The target was a phosphorelay protein from Thalassorhabdomicrobium marinisediminis.

Target sequence: MSALAISDGLAPIRSRFLDLLDARQTAIHADLEFVFAHPERAGPALERIMADLHKIAGTSGTLGFADLGDRARRAEYAIADLLDAPSGPATPVYMLIIDVLEAALDILDPAT

Starting antibody Fv, numbered sequentially along each chain: VH: QVQLQQSDAELVKPGASVKISCKASGYIFTFILMHWVKQKPEQGLEWIGYILPNKGITKYNEKFKGKATLTADKSSSTAYMQLNSLTSEDSAVYFCKMGSIYYWGQGTTLTVSS VL: DIVMTQSQKFMSTSLGNRVSVTCKASQNIEDRLAWFQQKPGQSPKTLIYSASTRHSGVPDRFTGSGSGTDFTLTINNVQSEDLAEYFCQQYSTSPYTFGGGTKLEIK

Co-folded model of the target and the binder:
Amino acid sequence: MSALAISDGLAPIRSRFLDLLDARQTAIHADLEFVFAHPERAGPALERIMADLHKIAGTSGTLGFADLGDRARRAEYAIADLLDAPSGPATPVYMLIIDVLEAALDILDPAT
Amino acid sequence: QVQLQQSDAELVKPGASVKISCKASGYIFTFILMHWVKQKPEQGLEWIGYILPNKGITKYNEKFKGKATLTADKSSSTAYMQLNSLTSEDSAVYFCKMGSIYYWGQGTTLTVSS
Amino acid sequence: DIVMTQSQKFMSTSLGNRVSVTCKASQNIEDRLAWFQQKPGQSPKTLIYSASTRHSGVPDRFTGSGSGTDFTLTINNVQSEDLAEYFCQQYSTSPYTFGGGTKLEIK
């Protein structure tokens, strides 16, 4: 298949998505650091993470980042379940959040 | 509590490479970003990049791509920054920093003698 | 890159006074701003994060305020140990840029 790099009319929209992704993953990292430091007061930070994951999930698929969107949705739902049943195990939920962050970082800073 | 112990000061020749270490204790090293920051008196503070130690995934300030390489060793809870092709412009104090909002290491002074 | 501007490079005050250090971002960073204190010959120490949250062990005479683009670190009842340089840093969008710093002198 030709490697014709079709002039990408979506480049400005993709660029804005990437800027927003960078800001959201940074915010999620900071809130997750707070969750690790203050697990007894984690609720509001987890709600902020969930909101950012929701926005990632809602916008990723239309721009060709479906895997990221699926990871974000799974993590969002896992946080919701943890908030509904706080006695459940938290570590699996944190691992799902980390998976989203690592996937986002791969997109934002691909191999040179 | 949380401690970040950086390796000792380095005096090196232009063109060489150096690897600065940052040993962490008192927190969950694997899942928290380790940042690196450069400080020069005239240029202030510059963010170099971070590493998420779990899979070793990095983000770099574009200015430092090719200059700095960040790695982490989960088994020893130690992060590393390698600086390549050193010039006098790389003479500075380099800090590791736990996360966006927490603790700084004590700093490692790098002197590149002409 | 988001430019962080600390318009006052130097400030001078007396013990017991109140001072305010300002930091302006070139674009909206919400509350993703931290303040650091660096004493001569030392590494930086985190004072404030999320614009207004004090880090563990920081005296309550240090307060942070602002959101969006305009941020202020206020030091009430200035003490002799507050002789330092104060930096802001945004952590909203990489590269995570610092302000140029404000050096506080105490008479």

Every structure and effect on binding here was a computational prediction, and none was measured.

## Round 1: heavy Phe31

The first replacement, heavy Phe31 to Val, shrank a CDR-H1 side chain that lay against target Phe36, Met95 and Ile98. It was predicted to be tolerated, and the starting design remained the baseline. Valine reached only Ile98, suggesting that full coverage of this hydrophobic patch was dispensable.

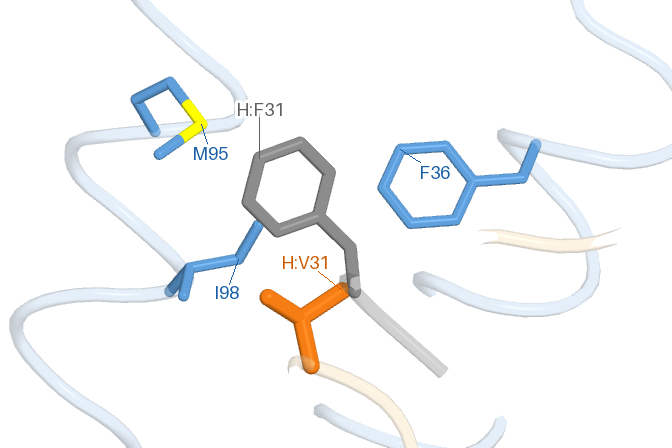
Heavy Phe31 (gray) to Val (orange), with target Phe36, Met95 and Ile98 in blue. These views use one predicted model apiece and draw its polar contacts as dashes; some don't hold up in repeat predictions, and the text doesn't count them.

## Round 2: heavy Phe31

Heavy Phe31 to Asp brought a charge to the same patch. The prediction was again neutral, and Phe stayed. Aspartate sat near the like-charged target Glu102 and the pose shifted. A new salt bridge from heavy Lys55 to target Asp106 may have compensated.

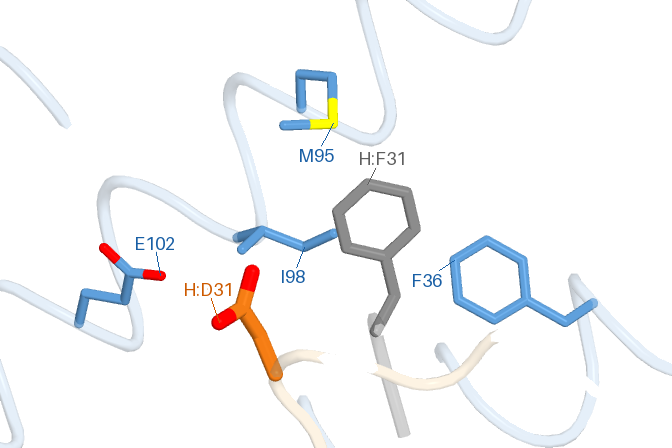
Heavy Phe31 to Asp, with target Phe36, Met95, Ile98 and Glu102.

## Round 3: heavy Leu33 and Tyr102

Heavy Leu33 to Arg was paired with heavy Tyr102 to Arg. The leucine had touched target His29, the tyrosine target Glu33 and Ala37. Predicted to be severely damaging, the pair was dropped. No reliable pose emerged, and neither replacement could be blamed individually.

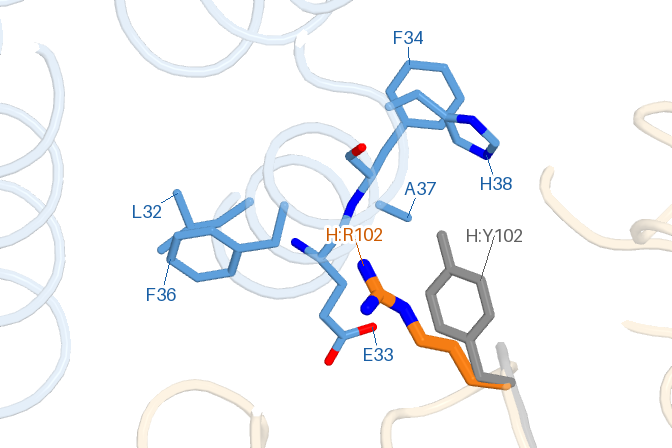
Heavy Tyr102 to Arg, laid onto the baseline pose, with target Glu33, Phe34 and Ala37.

## Round 4: heavy Leu33

Heavy Leu33 to His changed only the CDR-H1 residue facing target His29. This was predicted to be damaging, so Leu stayed. The complex was too uncertain to interpret, though the site may prefer a nonpolar side chain.

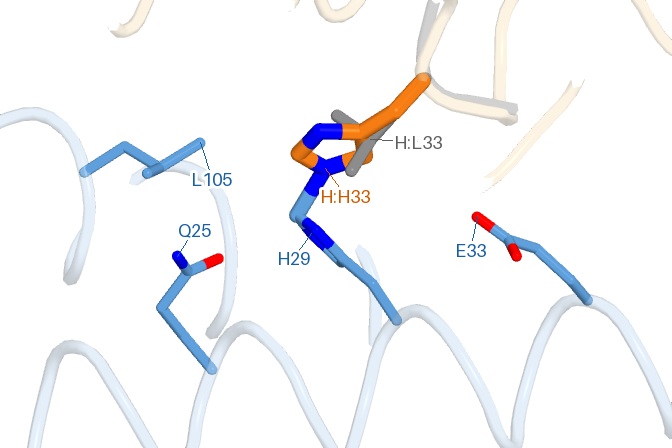
Heavy Leu33 to His, with target Gln25, His29, Glu33 and Leu105.

## Round 5: heavy Ile32

Next door, heavy Ile32 to His altered a residue resting on target Glu33 and Phe36. It came out as damaging in the prediction and was set aside. Histidine kept only Phe36, and heavy Phe31 lost target Ile98, so the polar ring probably seated the loop less well.

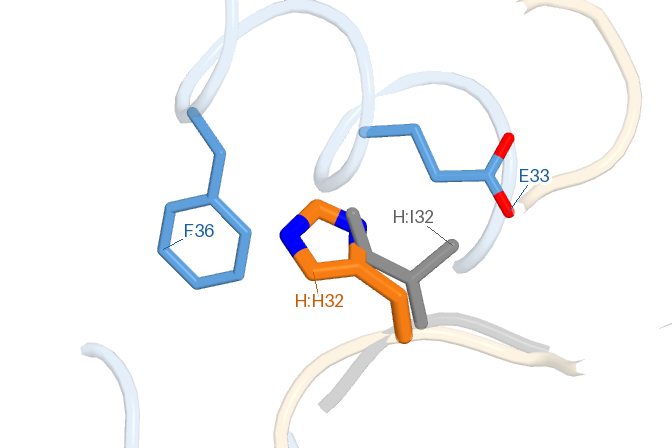
Heavy Ile32 to His, with target Glu33 and Phe36.

## Round 6: heavy Ile101

Heavy Ile101 to Lys changed a CDR-H3 residue that only grazed target Ala30 and Glu33. The charge was predicted to be tolerated, leaving the baseline unchanged. Lysine just brushed Ala30, as might be expected of a peripheral position.

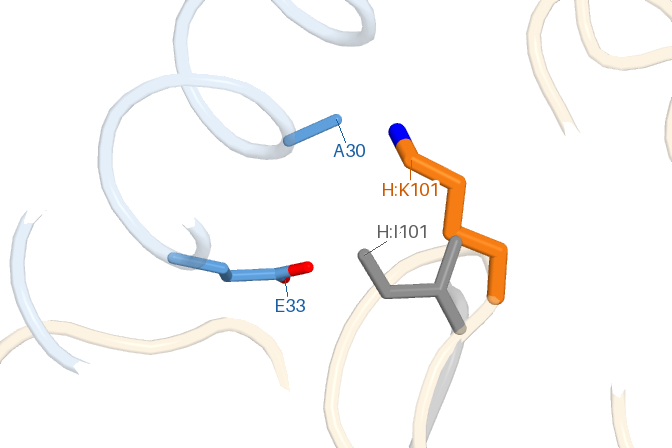
Heavy Ile101 to Lys, with target Ala30 and Glu33.

## Round 7: heavy Lys59 and Tyr102

Heavy Lys59 to Asp came with heavy Tyr102 to Asn. The lysine had scarcely reached target Asp22, while the tyrosine covered target Glu33 and Ala37. The predicted effect was very damaging, and neither was kept. No dependable pose was found. Repulsion between acids and loss of ring packing were both plausible causes.

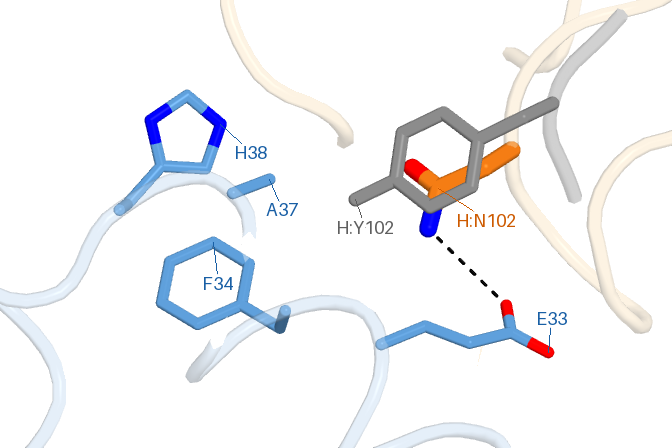
Heavy Tyr102 to Asn, with target Glu33, Phe34, Ala37 and His38.

## Round 8: heavy Ile28 and light Ser92

Heavy Ile28 to Pro in CDR-H1 accompanied light Ser92 to Tyr in CDR-L3. The isoleucine had skimmed target Phe36, the serine target Ala23 and Thr26. Together they were predicted to be advantageous and entered the baseline. Proline settled against Phe36 and tyrosine against Ala23, while light Thr93 gained a hydrogen bond to target Asp22. Firmer packing at two loose edges probably helped, though their contributions could not be separated.

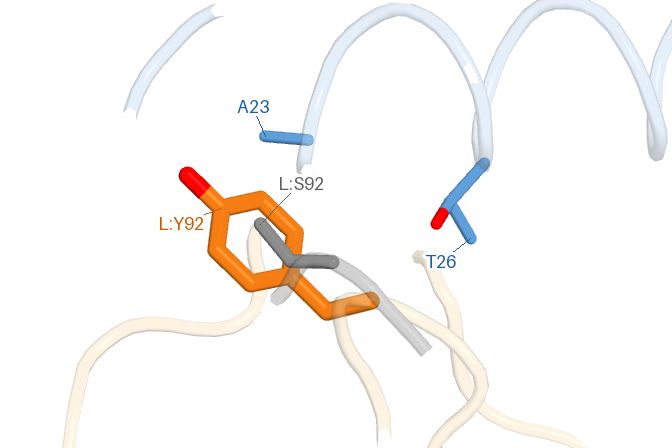
Light Ser92 to Tyr, with target Ala23 and Thr26.

## Round 9: heavy Tyr102

Heavy Tyr102 to Glu removed a CDR-H3 ring now lying across target Glu33, Phe34 and Ala37. This replacement was predicted to be damaging and was discarded. Glutamate made only glancing contact with Glu33 and Phe34, so the likely costs were lost packing and an acid placed beside another acid.

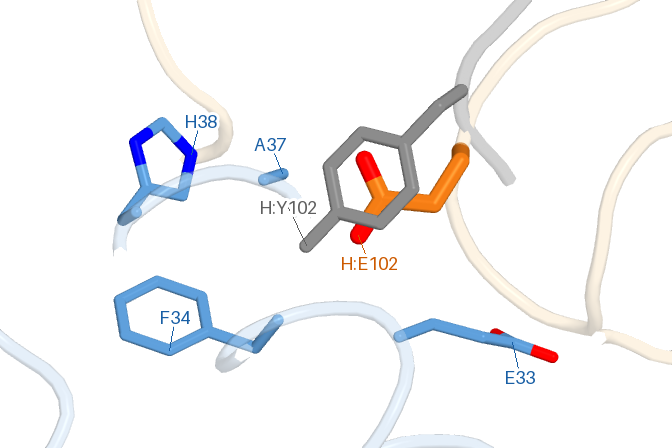
Heavy Tyr102 to Glu, with target Glu33, Phe34, Ala37 and His38.

## Round 10: light Thr93

Light Thr93 to Ser took a methyl group from the residue hydrogen-bonded to target Asp22. Predicted binding hardly moved, and Thr was retained. Serine lost the hydrogen bond, which apparently contributed little.

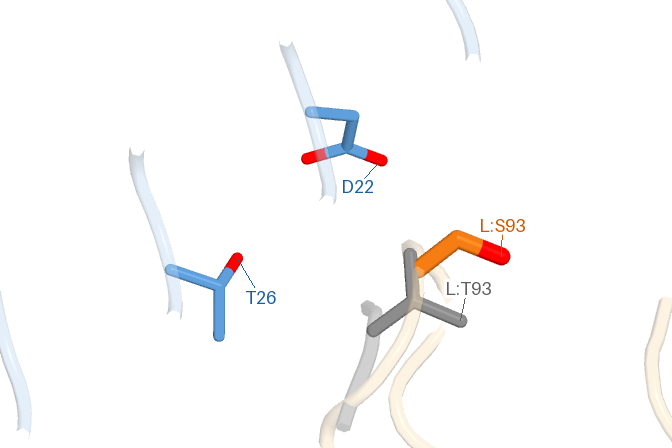
Light Thr93 to Ser, with target Asp22 and Thr26.

## Round 11: heavy Ser100

Heavy Ser100 to Phe enlarged a CDR-H3 residue that had held target Glu33 through a backbone hydrogen bond. It was predicted to be strongly advantageous and became part of the baseline. The bond survived, and the ring spread over target Thr26, His29 and Ala30. Alanine leaves room on a helix face, and the ring probably buried surface that serine could not reach. Elsewhere, heavy Lys59 met target Leu105, and heavy Lys65 formed a salt bridge with target Asp109.

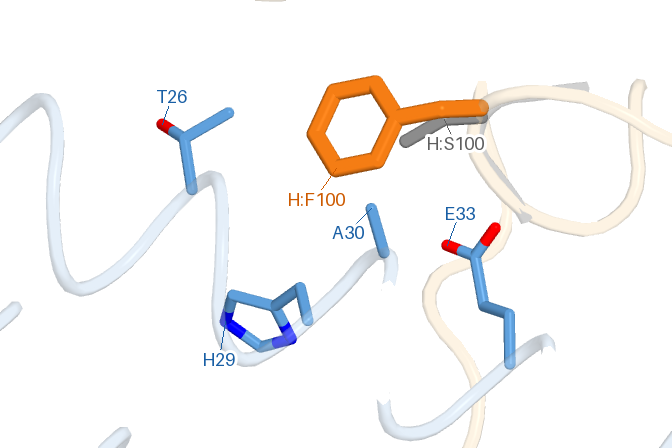
Heavy Ser100 to Phe, with target Thr26, His29, Ala30 and Glu33.

## Round 12: heavy Tyr50

In CDR-H2, heavy Tyr50 to Leu exchanged a ring that leaned on target Leu105. The prediction was advantageous, and Leu was carried forward. Leucine kept that contact, heavy Leu52 joined it, and heavy Lys59 reached target Asp109, although heavy Phe100 lost target His29. The smaller side chain may have let the loop fit more closely against the helix.

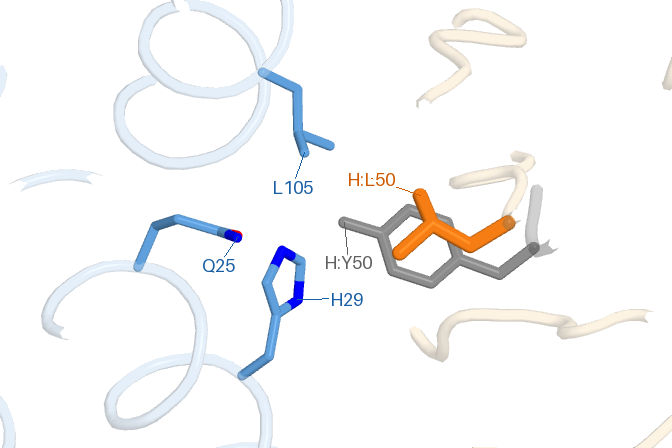
Heavy Tyr50 to Leu, with target Gln25, His29 and Leu105.

## Round 13: heavy Pro28

Heavy Pro28 to Tyr put an aromatic ring where proline met target Phe36. It was predicted to be tolerated but did not displace the baseline. Tyrosine touched the same residue, so its extra bulk seemed to add nothing.

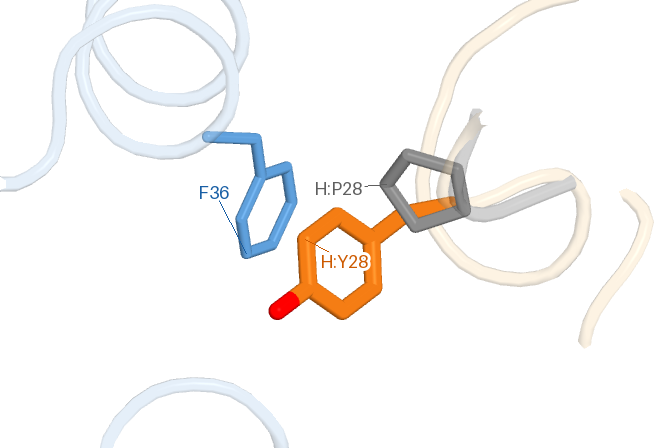
Heavy Pro28 to Tyr, with target Phe36.

## Round 14: heavy Phe31 and Leu33

Heavy Phe31 to Met and heavy Leu33 to Pro were made together. The first position faced target Phe36, Met95 and Ile98, the second target His29. With the pair predicted to be tolerated, the baseline stood. All those contacts persisted, suggesting that other nonpolar shapes could serve.

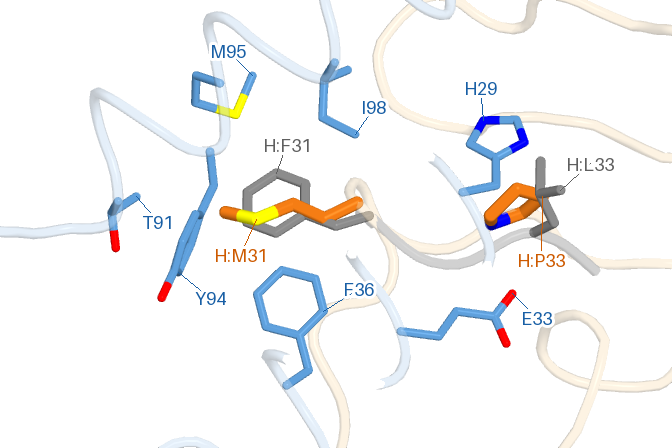
Heavy Phe31 to Met and Leu33 to Pro, with target His29, Phe36, Met95 and Ile98.

## Round 15: heavy Lys59

Heavy Lys59 to Arg conserved the charge of a CDR-H2 residue lying along target Leu105, Leu108 and Asp109. No appreciable change was predicted, and Lys stayed. Arginine gave up Leu105 and formed a salt bridge with target Asp22, but light Ser94 lost a hydrogen bond to that acid, perhaps cancelling the gain.

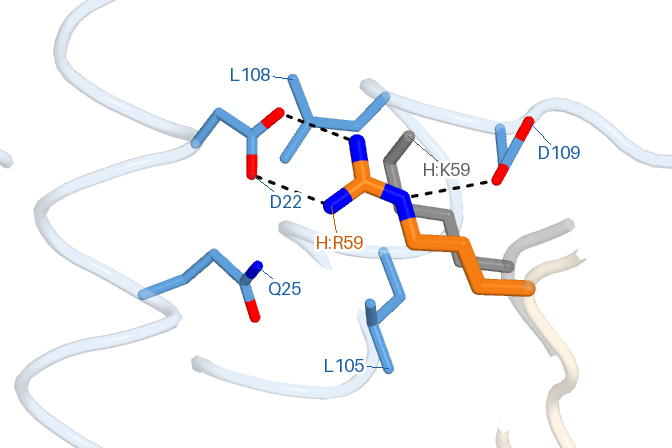
Heavy Lys59 to Arg, with target Asp22, Leu105, Leu108 and Asp109.

## Round 16: heavy Asn54 and light Tyr91

Heavy Asn54 to Ile was combined with light Tyr91 to Pro. The asparagine had touched target Ile98 and hydrogen-bonded to target Glu102, while the tyrosine sat on target Ala30. The combination was predicted to be damaging and went no further. Isoleucine met target Met95 instead, proline only grazed target Thr26, and heavy Lys55 lost its backbone hydrogen bond to Glu102. Lost polar anchoring, lost ring packing or both could have been responsible.

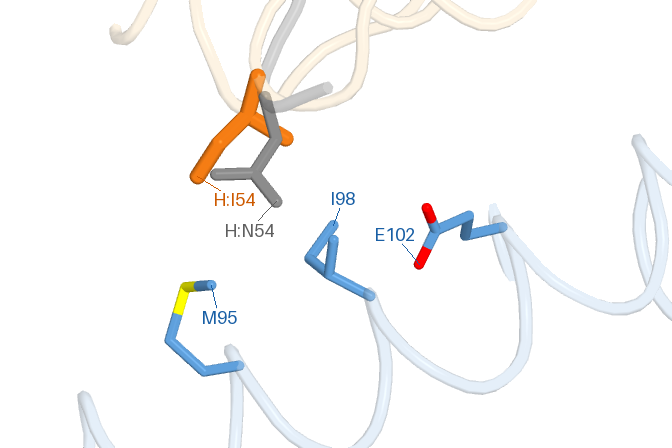
Heavy Asn54 to Ile, with target Met95, Ile98 and Glu102.

## Round 17: heavy Phe31

Heavy Phe31 to Ile placed a branched side chain where the ring met target Phe36, Met95 and Ile98. It was tolerated in the prediction, and Phe remained. Isoleucine lost only Met95, consistent with a permissive position.

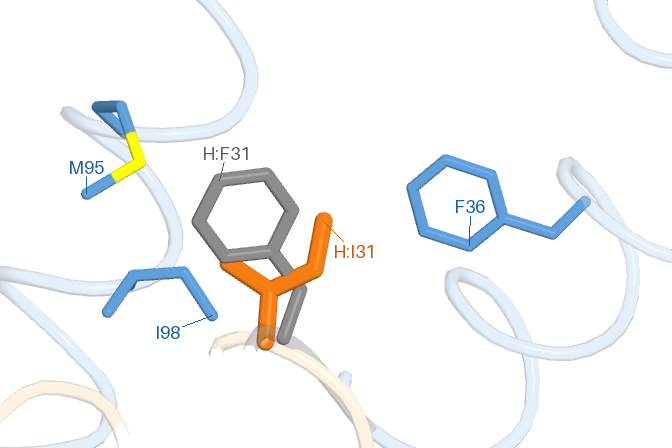
Heavy Phe31 to Ile, with target Phe36, Met95 and Ile98.

## Round 18: heavy Leu50

Heavy Leu50 to Val shortened a side chain touching target Leu105. This was predicted to be tolerated, and the baseline held. Valine made no consistent target contact, so leucine's earlier benefit may have come mostly from removing the tyrosine.

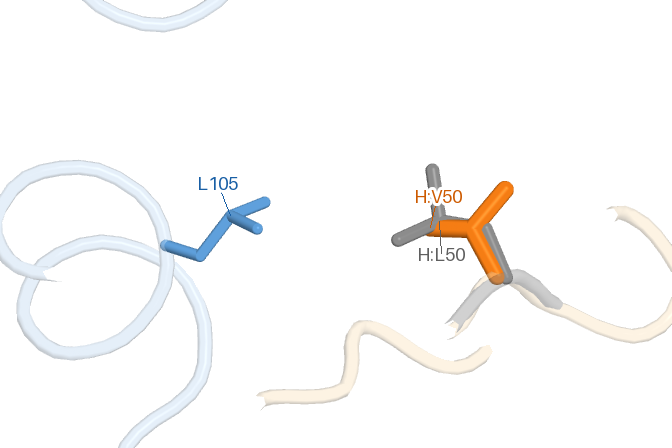
Heavy Leu50 to Val, with target Leu105.

## The resulting design

The best design came from round 12 and was predicted to bind far better than the start. It carried heavy Ile28 to Pro, Tyr50 to Leu and Ser100 to Phe, plus light Ser92 to Tyr, and its interface was modelled with confidence.

Final sequence: VH: QVQLQQSDAELVKPGASVKISCKASGYPFTFILMHWVKQKPEQGLEWIGLILPNKGITKYNEKFKGKATLTADKSSSTAYMQLNSLTSEDSAVYFCKMGFIYYWGQGTTLTVSS VL: DIVMTQSQKFMSTSLGNRVSVTCKASQNIEDRLAWFQQKPGQSPKTLIYSASTRHSGVPDRFTGSGSGTDFTLTINNVQSEDLAEYFCQQYYTSPYTFGGGTKLEIK

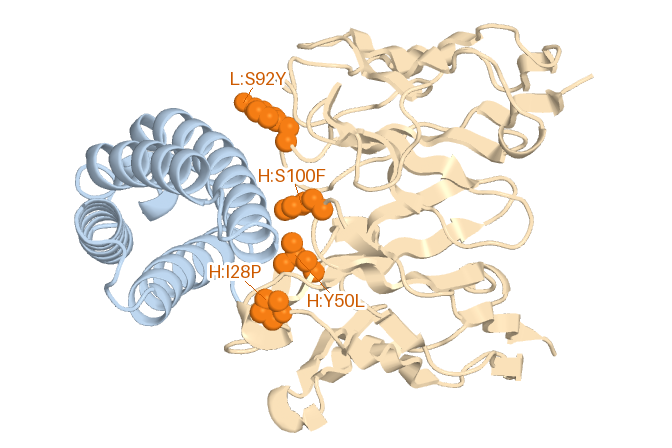
The final complex, with the target pale blue, the binder pale orange and the replaced side chains as orange spheres.

The predictions favored aromatic cover along the target helix from Ala23 to Ala37. The clearest cases were heavy Phe100 over target Thr26 and Ala30, and heavy Tyr102 over target Glu33 and Ala37. Light Tyr91 and Tyr92 fitted the pattern but were tested only alongside other replacements. Nonpolar side chains were preferred at heavy 32 and 33, facing target Phe36 and His29, whereas heavy 28, 31 and 101 allowed some variety.

Against the other target helix, the predictions favored a modest aliphatic residue, Leu or Val, at heavy 50. The best model also held target Glu102 with heavy Asn54 and Lys55, and placed a long basic side chain at heavy 59. The changes to avoid were histidine at heavy 32 or 33, a charged or small polar residue in place of heavy Tyr102, and giving up heavy Asn54 and light Tyr91 together.